Scientist: The target is an archaeal HTH-type transcriptional regulator, and the binder is a 63-residue minibinder. Target sequence: MDKMDEKVAISRHIIEACVRAANAKGWKDAAGVLHGTLFLTCEPMSLDELSQETGYSKTTVRLNMNILSDLGLVRRVLVPKDRRFHYIIETNSVSMRSAMMANMQIEIKNMLAALDCTEKYIDQSSAMSESDREKVRQRINEIRRFYDQENRLLGLIGGYSTDDLIDILKRASA
Starting binder sequence: SRIIKELIGFLAAQIAMELTKRGELTLEEFLEIGEKIEKEVPSEWITSFVINATAELYKERNS

Predicted starting complex, target first:
Amino acid sequence: MDKMDEKVAISRHIIEACVRAANAKGWKDAAGVLHGTLFLTCEPMSLDELSQETGYSKTTVRLNMNILSDLGLVRRVLVPKDRRFHYIIETNSVSMRSAMMANMQIEIKNMLAALDCTEKYIDQSSAMSESDREKVRQRINEIRRFYDQENRLLGLIGGYSTDDLIDILKRASA
Amino acid sequence: SRIIKELIGFLAAQIAMELTKRGELTLEEFLEIGEKIEKEVPSEWITSFVINATAELYKERNS
């Protein structure tokens, strides 16, 4: 395989991996394509440049750059003598881990809030028997316990660096 | 759950990168572990981390 064919193959692999990851979150292909494009360019890109490179509308690019930035996967930067924000891949692994964990905490909070809302609806419903209401309440409590445990795990892990975790695991296995 | 899978997958990738930097894994072993994690746990954070780590490990080998 010559160098041009290998570069095209590597580019396709990165784009496909980013698209698979985006689709797993229920997002459209655009999030993954834009994410992968930023990896391939290795330099800051404006919304206009991303739109031109990918063929997505500027509105689609803006929406997905906001999503990726909120997840901590990209950073907005200013480039000298250009008032437009440019976007670049987040490369600091501590920052990425913190952003990932913060987003997981938000997701848990949202799920717990949805369970609270569902419970209020069940308690107020006149269409449900008391037997059915209790069954649903038990299921809600099981799900709530699960998310509470996940939140506790996040709290514990957040207190340790990767080096700390390796040392703990090696000590436990000895 | 998906949250736990992503957390464990990301931590496993971080640990694999650190072990590779310490010389306890080869770069080739790191790549195999990363690919396996990505297939089992599709995640933007895991994919982004593995790509970044691969680039960093290549740079360190060649410096």
Where does the binder sit, and how far can we trust what we say about it?

Colleague: Every structure and every binding outcome here is computed; nothing has been measured. In the model, the binder lays its helices 1 and 3 across a mostly helical face of the target. Helix 1 runs past the target's Met96, Met100 and Met104 towards Ile166, with charged neighbours at Lys25, Glu150, Asp163 and Lys170. Helix 3 faces Ala17, Cys18, Ala21, Phe39, Leu71, Leu73 and Ser93. The starting design is the current lead until a variant is predicted to beat it.

Scientist: First variant: lysine in place of Ile15, phenylalanine in place of Glu18 and leucine in place of Pro42. Is this set of changes harmful or helpful to the complex with the target?

Colleague: Harmful, by a large predicted margin, so the lead stays. In the lead, the binder's Ile15 and Glu18 both rest against the target's Ile166, with Glu18 also near Asp163, and Pro42 touches Ala24. The variant has no reliable modelled placement, so its new contacts can't be read. One likely problem is Lys15, which puts a charge where a greasy side chain met Ile166, but the three changes aren't separated.

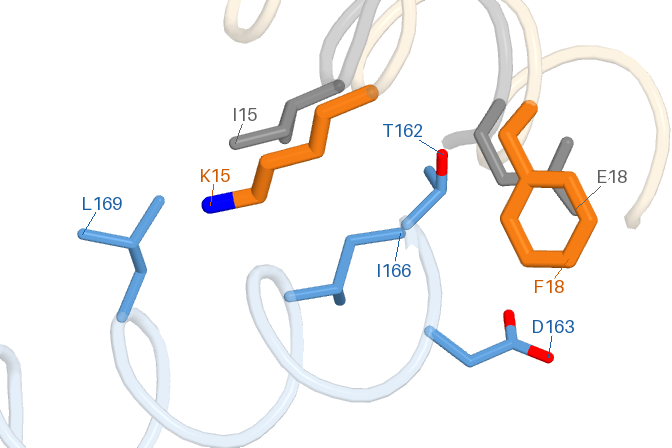
Close-up of lysine at binder position 15 and phenylalanine at 18 near target residues Thr162, Asp163, Ile166 and Leu169, with old side chains gray, new ones orange and the target's residues blue. Dashes in these pictures mark polar contacts in a single prediction; only those that persist from model to model count as bonds in the text.

Scientist: Next, glutamine in place of Arg2, aspartate in place of Trp45 and glutamine in place of Phe49. Does that sacrifice binding strength?

Colleague: Yes, a great deal of predicted strength is sacrificed, and the lead is unchanged. Trp45 on helix 3 covers the target's Leu71, Leu73, Met100 and Asn103, and its side chain hydrogen-bonds to the backbone of Leu71. Phe49 sits on Ser93, while Arg2 is close to Lys25, a like charge. The variant's pose is too uncertain to interpret. Swapping two aromatic side chains for polar ones probably costs greasy contact, though we can't say which change matters most.

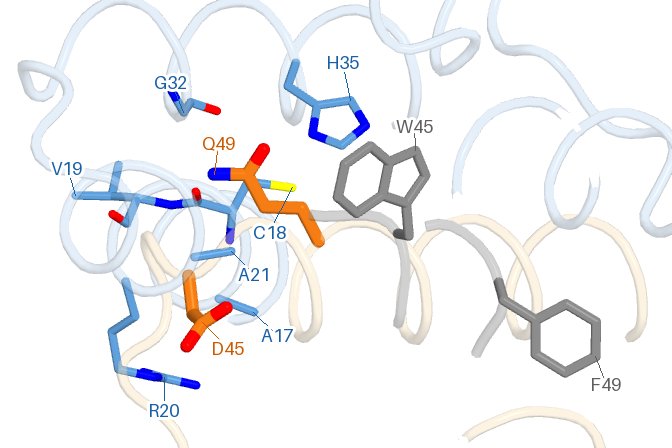
Close-up of aspartate at binder position 45 and glutamine at 49, laid onto the earlier design's pose, with target residues Ala17 to Ala21, Gly32 and His35.

Scientist: I'm tempted to drop the variant with methionine in place of Leu7 and leucine in place of Ile15. Would that mean missing a better binder?

Colleague: No, drop it; predicted binding declines, plainly though not drastically. Leu7 on helix 1 sits among the target's Met104, Leu153 and Leu154, and Ile15 meets Ile166. Both replacements are still greasy, so polarity can't be the cause. The model doesn't settle on a dependable pose, and the contacts don't explain the loss. The lead keeps Leu7 and Ile15.

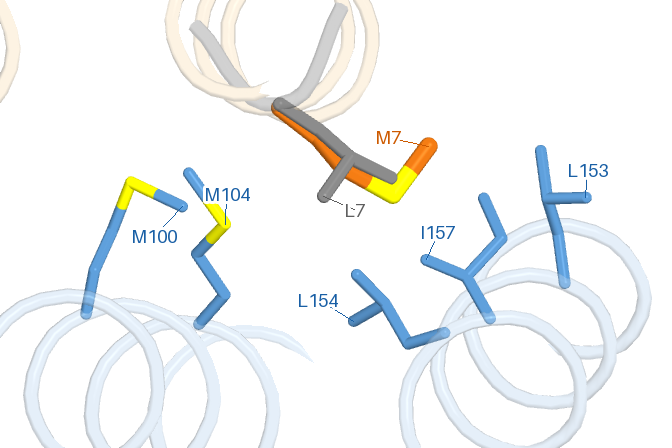
Close-up of methionine at binder position 7 beside target residues Met100, Met104, Leu153, Leu154 and Ile157.

Scientist: If you can, please tell me: with tyrosine in place of Glu18, methionine in place of Trp45 and isoleucine in place of Ser48, does the binder become less sticky toward the target?

Colleague: Yes, far less sticky, according to the prediction, so we stay with the lead. Ser48 is a small residue against the target's Phe39; Trp45 and Glu18 have the contacts already described. No trustworthy pose emerges for the variant. Methionine is greasy but can't replace tryptophan's aromatic ring or its hydrogen bond to Leu71, which may be part of the loss. The bulk added at 18 and 48 could matter too.

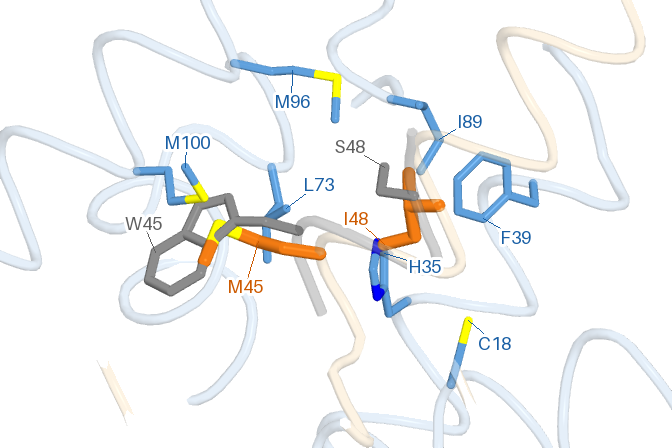
Close-up of methionine at binder position 45 and isoleucine at 48, laid onto the earlier design's pose, with target residues including His35, Phe39, Leu73 and Met100.

Scientist: True or false: the variant with glutamine in place of Phe10 and phenylalanine in place of Ile15 would outperform the current lead in binding the target.

Colleague: False; it is predicted to underperform badly, and the lead stands. Phe10, midway along helix 1, covers the target's Met96, Arg97 and Met100. Glutamine there gives up an aromatic surface among methionines, a plausible source of trouble. Phenylalanine at 15 is larger than the isoleucine that met Ile166, and its share of the loss is unknown. The variant's own contacts can't be modelled with confidence.

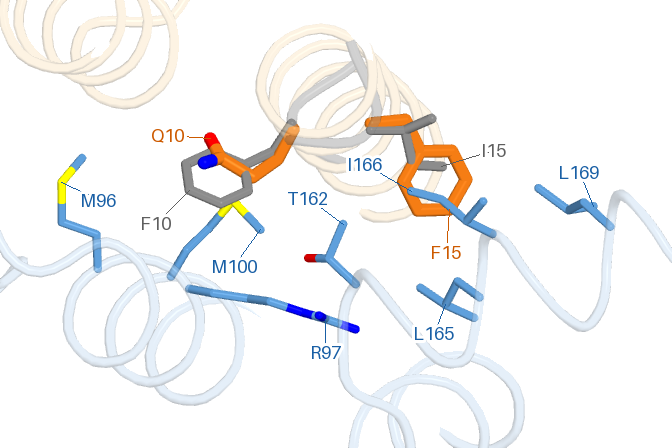
Close-up of glutamine at binder position 10 and phenylalanine at 15, laid onto the earlier design's pose, with target residues including Met96, Arg97, Met100 and Ile166.

Scientist: Now valine in place of Thr47 and threonine in place of Asn52, both on helix 3. Harmful or helpful?

Colleague: Helpful; binding is predicted to be plainly better, and both changes carry forward into a new lead. Val47 keeps Thr47's contacts with the target's Ala17 and Cys18. Asn52 had touched Phe39 and Thr91 and hydrogen-bonded to the backbone of Glu90; Thr52 loses that bond and touches Thr91 and Met96 instead. The binder's Glu44 also gains a salt bridge with Lys25. Valine's greasier side chain probably suits Ala17 and Cys18 better, but the two changes aren't tested apart.

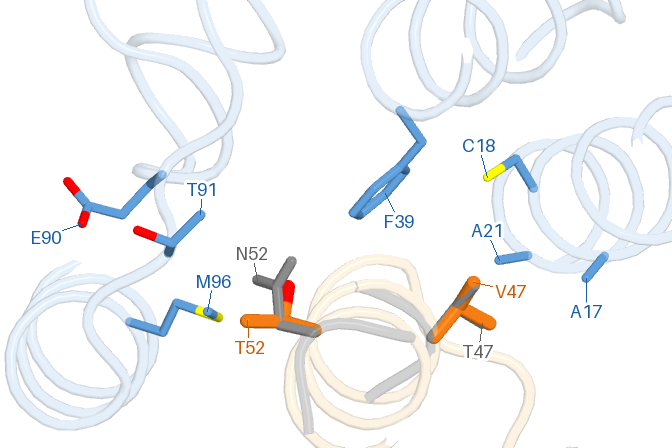
Close-up of valine at binder position 47 and threonine at 52, with target residues including Ala17, Cys18, Thr91 and Met96.

Scientist: On that lead, take asparagine in place of Ile3, asparagine in place of Glu18 and glutamine in place of Glu24. Does this sacrifice binding strength?

Colleague: Yes, predicted strength falls, and none of the three is kept. Ile3 had covered the target's Met104, Glu107, Ile108 and Glu150; Asn3 keeps Met104 and adds a hydrogen bond to Glu107. Asn18 hydrogen-bonds to Asp163 and still touches Ile166. Gln24 loses the salt bridge that Glu24 made with Lys170. The new hydrogen bonds apparently don't repay the lost greasy contact and lost charge pair, though the blame can't be divided.

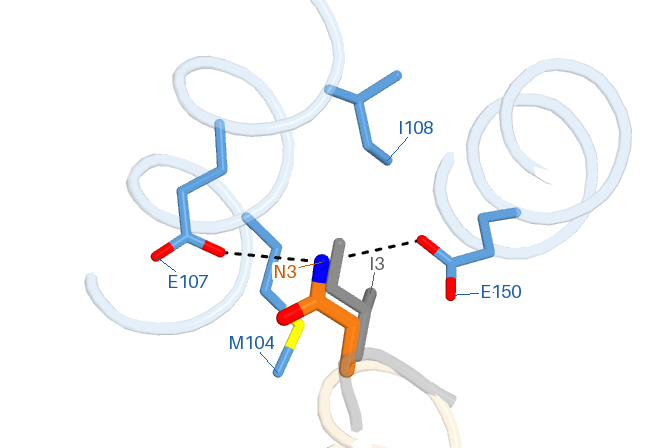
Close-up of asparagine at binder position 3 with target residues Met104, Glu107, Ile108 and Glu150.

Scientist: I'm tempted to drop the variant with proline in place of Glu44. Would that mean missing a better binder?

Colleague: Yes, keep it; it is predicted to bind better, and it becomes the current lead. This is a single change, so the gain belongs to it. Glu44 had a salt bridge with the target's Lys25 and touched Ala21, Ala22 and Leu73. Pro44 gives up the charge pair but lies against Ala21, Lys25, Trp27 and Leu73. The site is near the start of helix 3, where proline is usually tolerated, so a compact greasy residue may simply fit this patch better.

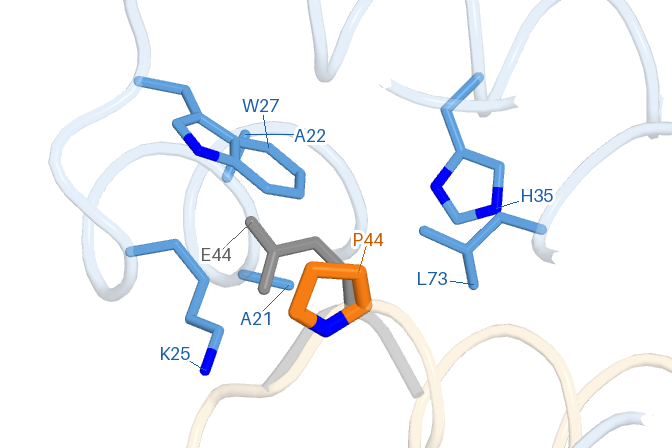
Close-up of proline at binder position 44 with target residues Ala21, Ala22, Lys25, Trp27, His35 and Leu73.

Scientist: With leucine in place of Ser1 and phenylalanine in place of Val47, does the binder become less sticky toward the target?

Colleague: Yes, much less sticky in the prediction, so Ser1 and Val47 remain. Leu1 still touches the target's Phe146 but loses Ser1's hydrogen bond to Glu150. Phe47 keeps Ala17 and Cys18, swaps Ala21 for Phe39, and the nearby hydrogen bond from Ser48 to His35 disappears. Phenylalanine is probably too bulky for a spot lined by small residues, but the Ser1 change may contribute.

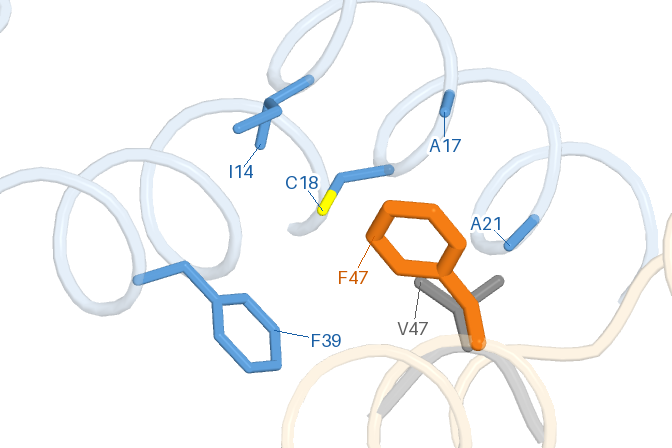
Close-up of phenylalanine at binder position 47 with target residues Ile14, Ala17, Cys18, Ala21 and Phe39.

Scientist: True or false: the variant with glutamate in place of Gln14 and tyrosine in place of Trp45 would outperform the current lead.

Colleague: False; the two are predicted to tie, so the lead isn't replaced. Gln14 hydrogen-bonds to the target's Arg97, and Glu14 makes a salt bridge there. Tyr45 keeps the hydrogen bond to the backbone of Leu71 and gains one to Asn103, while losing the contact with Lys25. Tyrosine preserves both an aromatic ring and a polar group, which may be why it is tolerated where aspartate and methionine appeared in losing sets.

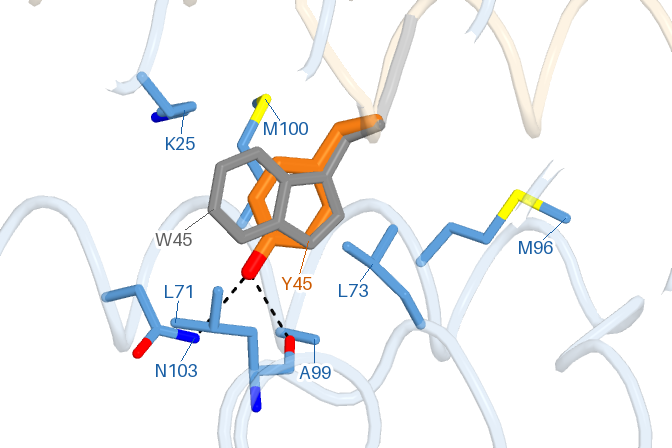
Close-up of tyrosine at binder position 45 with target residues including Leu71, Leu73, Ala99, Met100 and Asn103.

Scientist: What about aspartate in place of Ser1 with proline in place of Val47? Harmful or helpful?

Colleague: Harmful, with a large predicted loss; the lead is untouched. Asp1 has only a faint contact with the target's Glu150, and Pro47 only grazes Ala17 and Ala21, where Val47 sat firmly. Ser48 again loses its hydrogen bond to His35. Proline inside a helix tends to disrupt it, unlike proline near the start, and that may be the main trouble. Asp1 also brings a negative charge towards Glu150, so the cause stays shared.

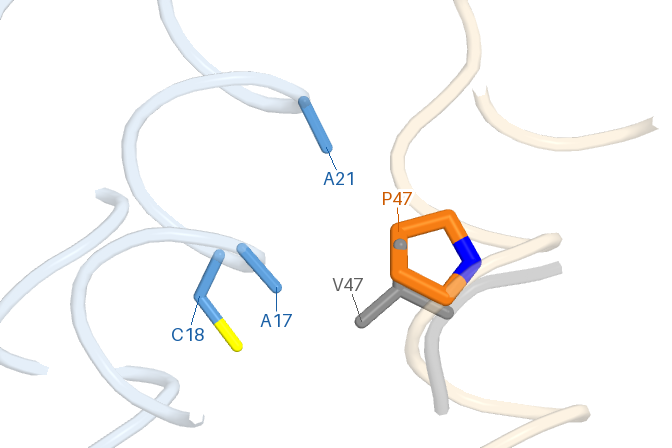
Close-up of proline at binder position 47 with target residues Ala17, Cys18 and Ala21.

Scientist: Asparagine in place of Ser1, plus glutamine in place of Arg22. Does that sacrifice binding strength?

Colleague: Yes, some predicted strength is sacrificed, and the lead holds. Asn1 keeps both of Ser1's contacts, with the target's Phe146 and Glu150. Arg22, near the end of helix 1, had a salt bridge with Asp163 and lay on Ile166; Gln22 has only a weak touch on Lys170. Losing that charge pair is the likelier cause, though the changes come together.

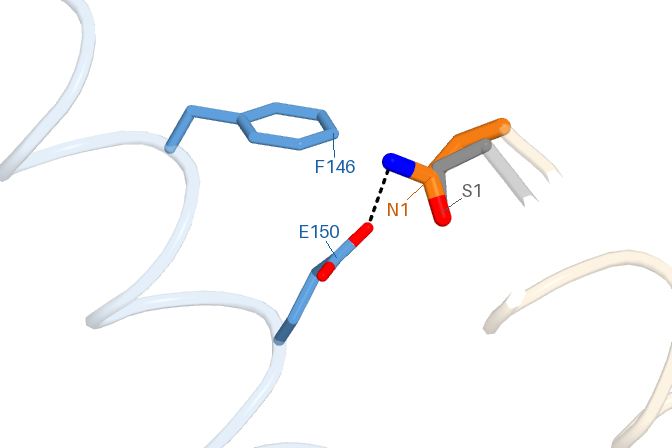
Close-up of asparagine at binder position 1 with target residues Phe146 and Glu150.

Scientist: I'm tempted to drop the variant with glutamate in place of Arg2 and proline in place of Phe49. Would that mean missing a better binder?

Colleague: No, drop it; predicted binding declines sharply. In the lead, Arg2 only skims the target's Ala24 and Lys25, while Phe49 sits on Ser93 and Met96. The variant can't be placed dependably. Proline well inside helix 3 probably disturbs the helix as well as removing an aromatic side chain, but Glu2 isn't cleared of blame. Arg2 and Phe49 stay.

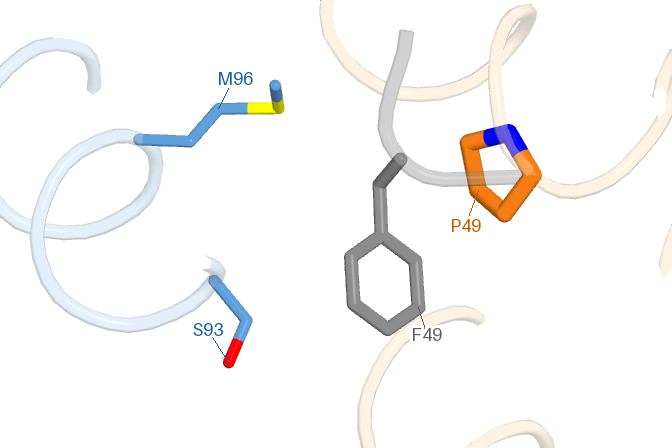
Close-up of proline at binder position 49 with target residues Ser93 and Met96.

Scientist: With valine in place of Arg2 and isoleucine in place of Glu24, does the binder become less sticky toward the target?

Colleague: Yes, it is predicted to be less sticky, so the lead remains. Val2 makes no lasting contact, though Arg2 made little to begin with. Ile24 also has no partner, whereas Glu24 had its salt bridge with the target's Lys170. Losing that opposite-charge pair is a reasonable explanation, but not an isolated one.

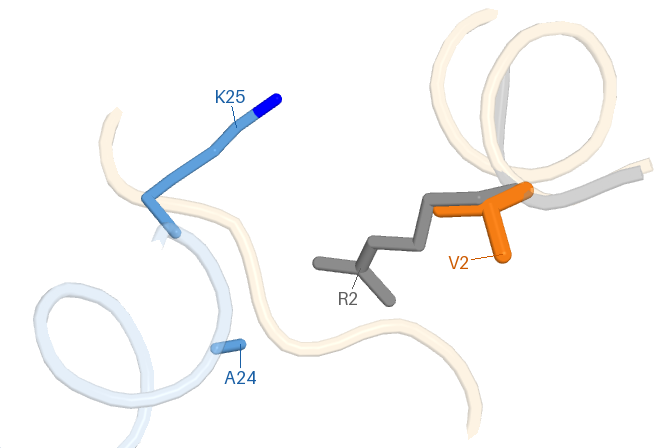
Close-up of valine at binder position 2 with target residues Ala24 and Lys25.

Scientist: True or false: lysine in place of Glu6, histidine in place of Phe10 and alanine in place of Pro44 would together outperform the current lead.

Colleague: False; the set is predicted to underperform by a wide margin and isn't adopted. Glu6 pairs with the target's Lys25 and touches Met104, so Lys6 would set two positive charges near each other. That may be a large part of the loss. Phe10 and Pro44 also have well-filled contacts to lose, and without a credible pose the three can't be untangled.

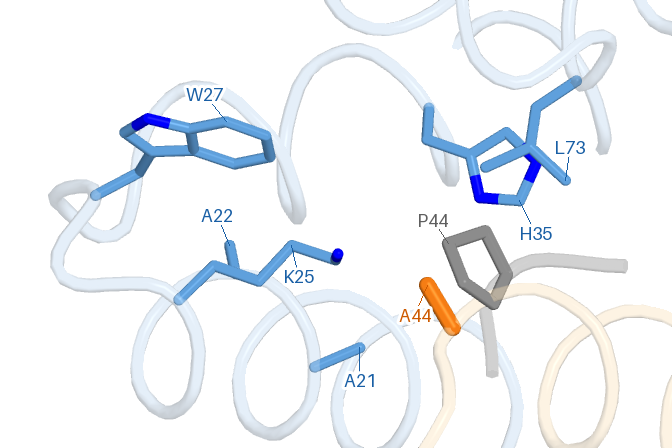
Close-up of alanine at binder position 44 with target residues Ala21, Ala22, Lys25, Trp27, His35 and Leu73.

Scientist: Tyrosine in place of Trp45 again, now with isoleucine in place of Phe49 and arginine in place of Glu60. Harmful or helpful?

Colleague: Helpful; it is predicted to bind plainly better, and all three changes enter the new lead. Tyr45 again hydrogen-bonds to the target's Asn103 and the backbone of Leu71. Ile49 keeps Phe49's contacts with Ser93 and Met96, and position 60 has no steady contact before or after. Since Tyr45 came out level in its earlier pairing, Ile49 may help by being smaller yet still greasy, but no variant tests it alone.

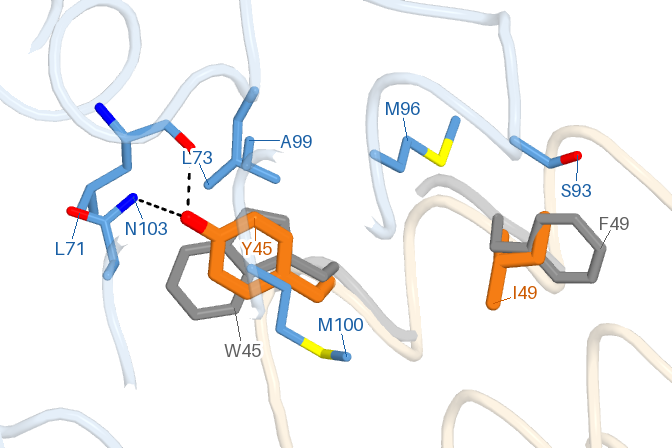
Close-up of tyrosine at binder position 45 and isoleucine at 49, with target residues including Leu71, Leu73, Ser93, Met96 and Asn103.

Scientist: A single change: aspartate in place of Ile51. Does it sacrifice binding strength?

Colleague: Yes, predicted strength drops, and the loss belongs to this change alone. Ile51 lies against the target's Phe39. Asp51 still touches Phe39, and Ile14 as well, so contact isn't missing. The likely fault is its character: a negative charge pressed against greasy side chains. The lead keeps Ile51.

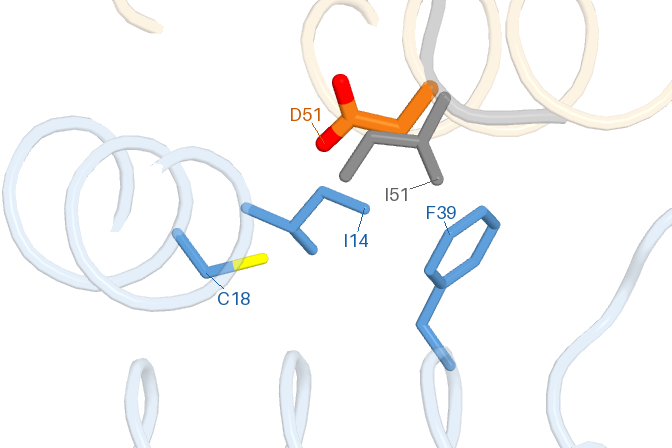
Close-up of aspartate at binder position 51 with target residues Ile14, Cys18 and Phe39.

Scientist: And glutamine in place of Glu38, on helix 2. I'm tempted to drop it. Would that mean missing a better binder?

Colleague: No, it is predicted to bind about the same, so the lead doesn't change. Glu38 and Gln38 both just graze the target's Ala17. With so little contact at stake, removing the charge probably has little to act on.

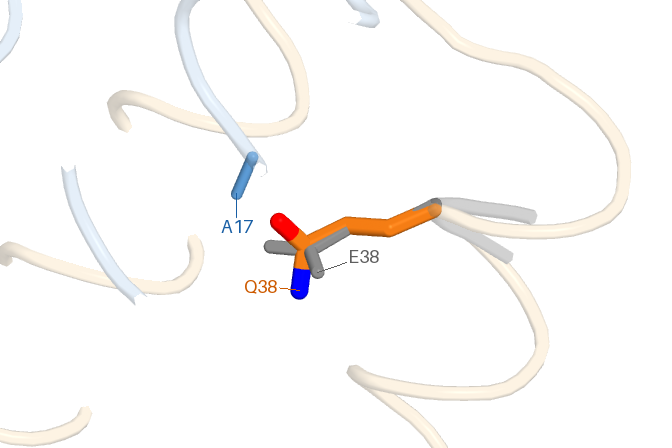
Close-up of glutamine at binder position 38 with target residue Ala17.

Scientist: So which design comes out on top?

Colleague: The one carrying Pro44, Tyr45, Val47, Ile49, Thr52 and Arg60, predicted to bind far better than the starting design. Final binder sequence: SRIIKELIGFLAAQIAMELTKRGELTLEEFLEIGEKIEKEVPSPYIVSIVITATAELYKRRNS

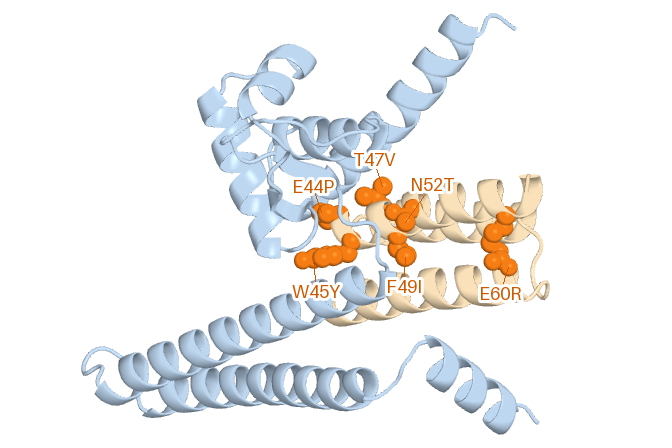
The whole final complex, with the target pale blue, the binder pale orange and the side chains that differ from the start as orange spheres.

Scientist: What does this target want from a binder, then?

Colleague: On helix 3, the predictions favor compact, greasy residues. Proline at 44 is the clearest gain, having been tested alone. Valine at 47 and isoleucine at 49 sit in winning sets, while phenylalanine or proline at 47, and glutamine or proline at 49, appear only in losing ones. Position 45 seems to want an aromatic side chain that can also hydrogen-bond: tryptophan or tyrosine. Position 51 should stay greasy, since aspartate alone weakens predicted binding.

On helix 1, keep Leu7, Phe10 and Ile15 facing the target's methionines, leucines and Ile166; every set that altered them lost. Keep the charges matched too: Glu6 with Lys25, Arg22 with Asp163, and Glu24 with Lys170. Ser1 is best left small and polar beside Glu150. These helix 1 and Ser1 lessons are tentative, because the changes always came in groups.

Avoid charges against greasy patches, bulk beside Ala17 and Cys18, and proline deep in a helix. Position 38 looks free to vary, at least between glutamate and glutamine.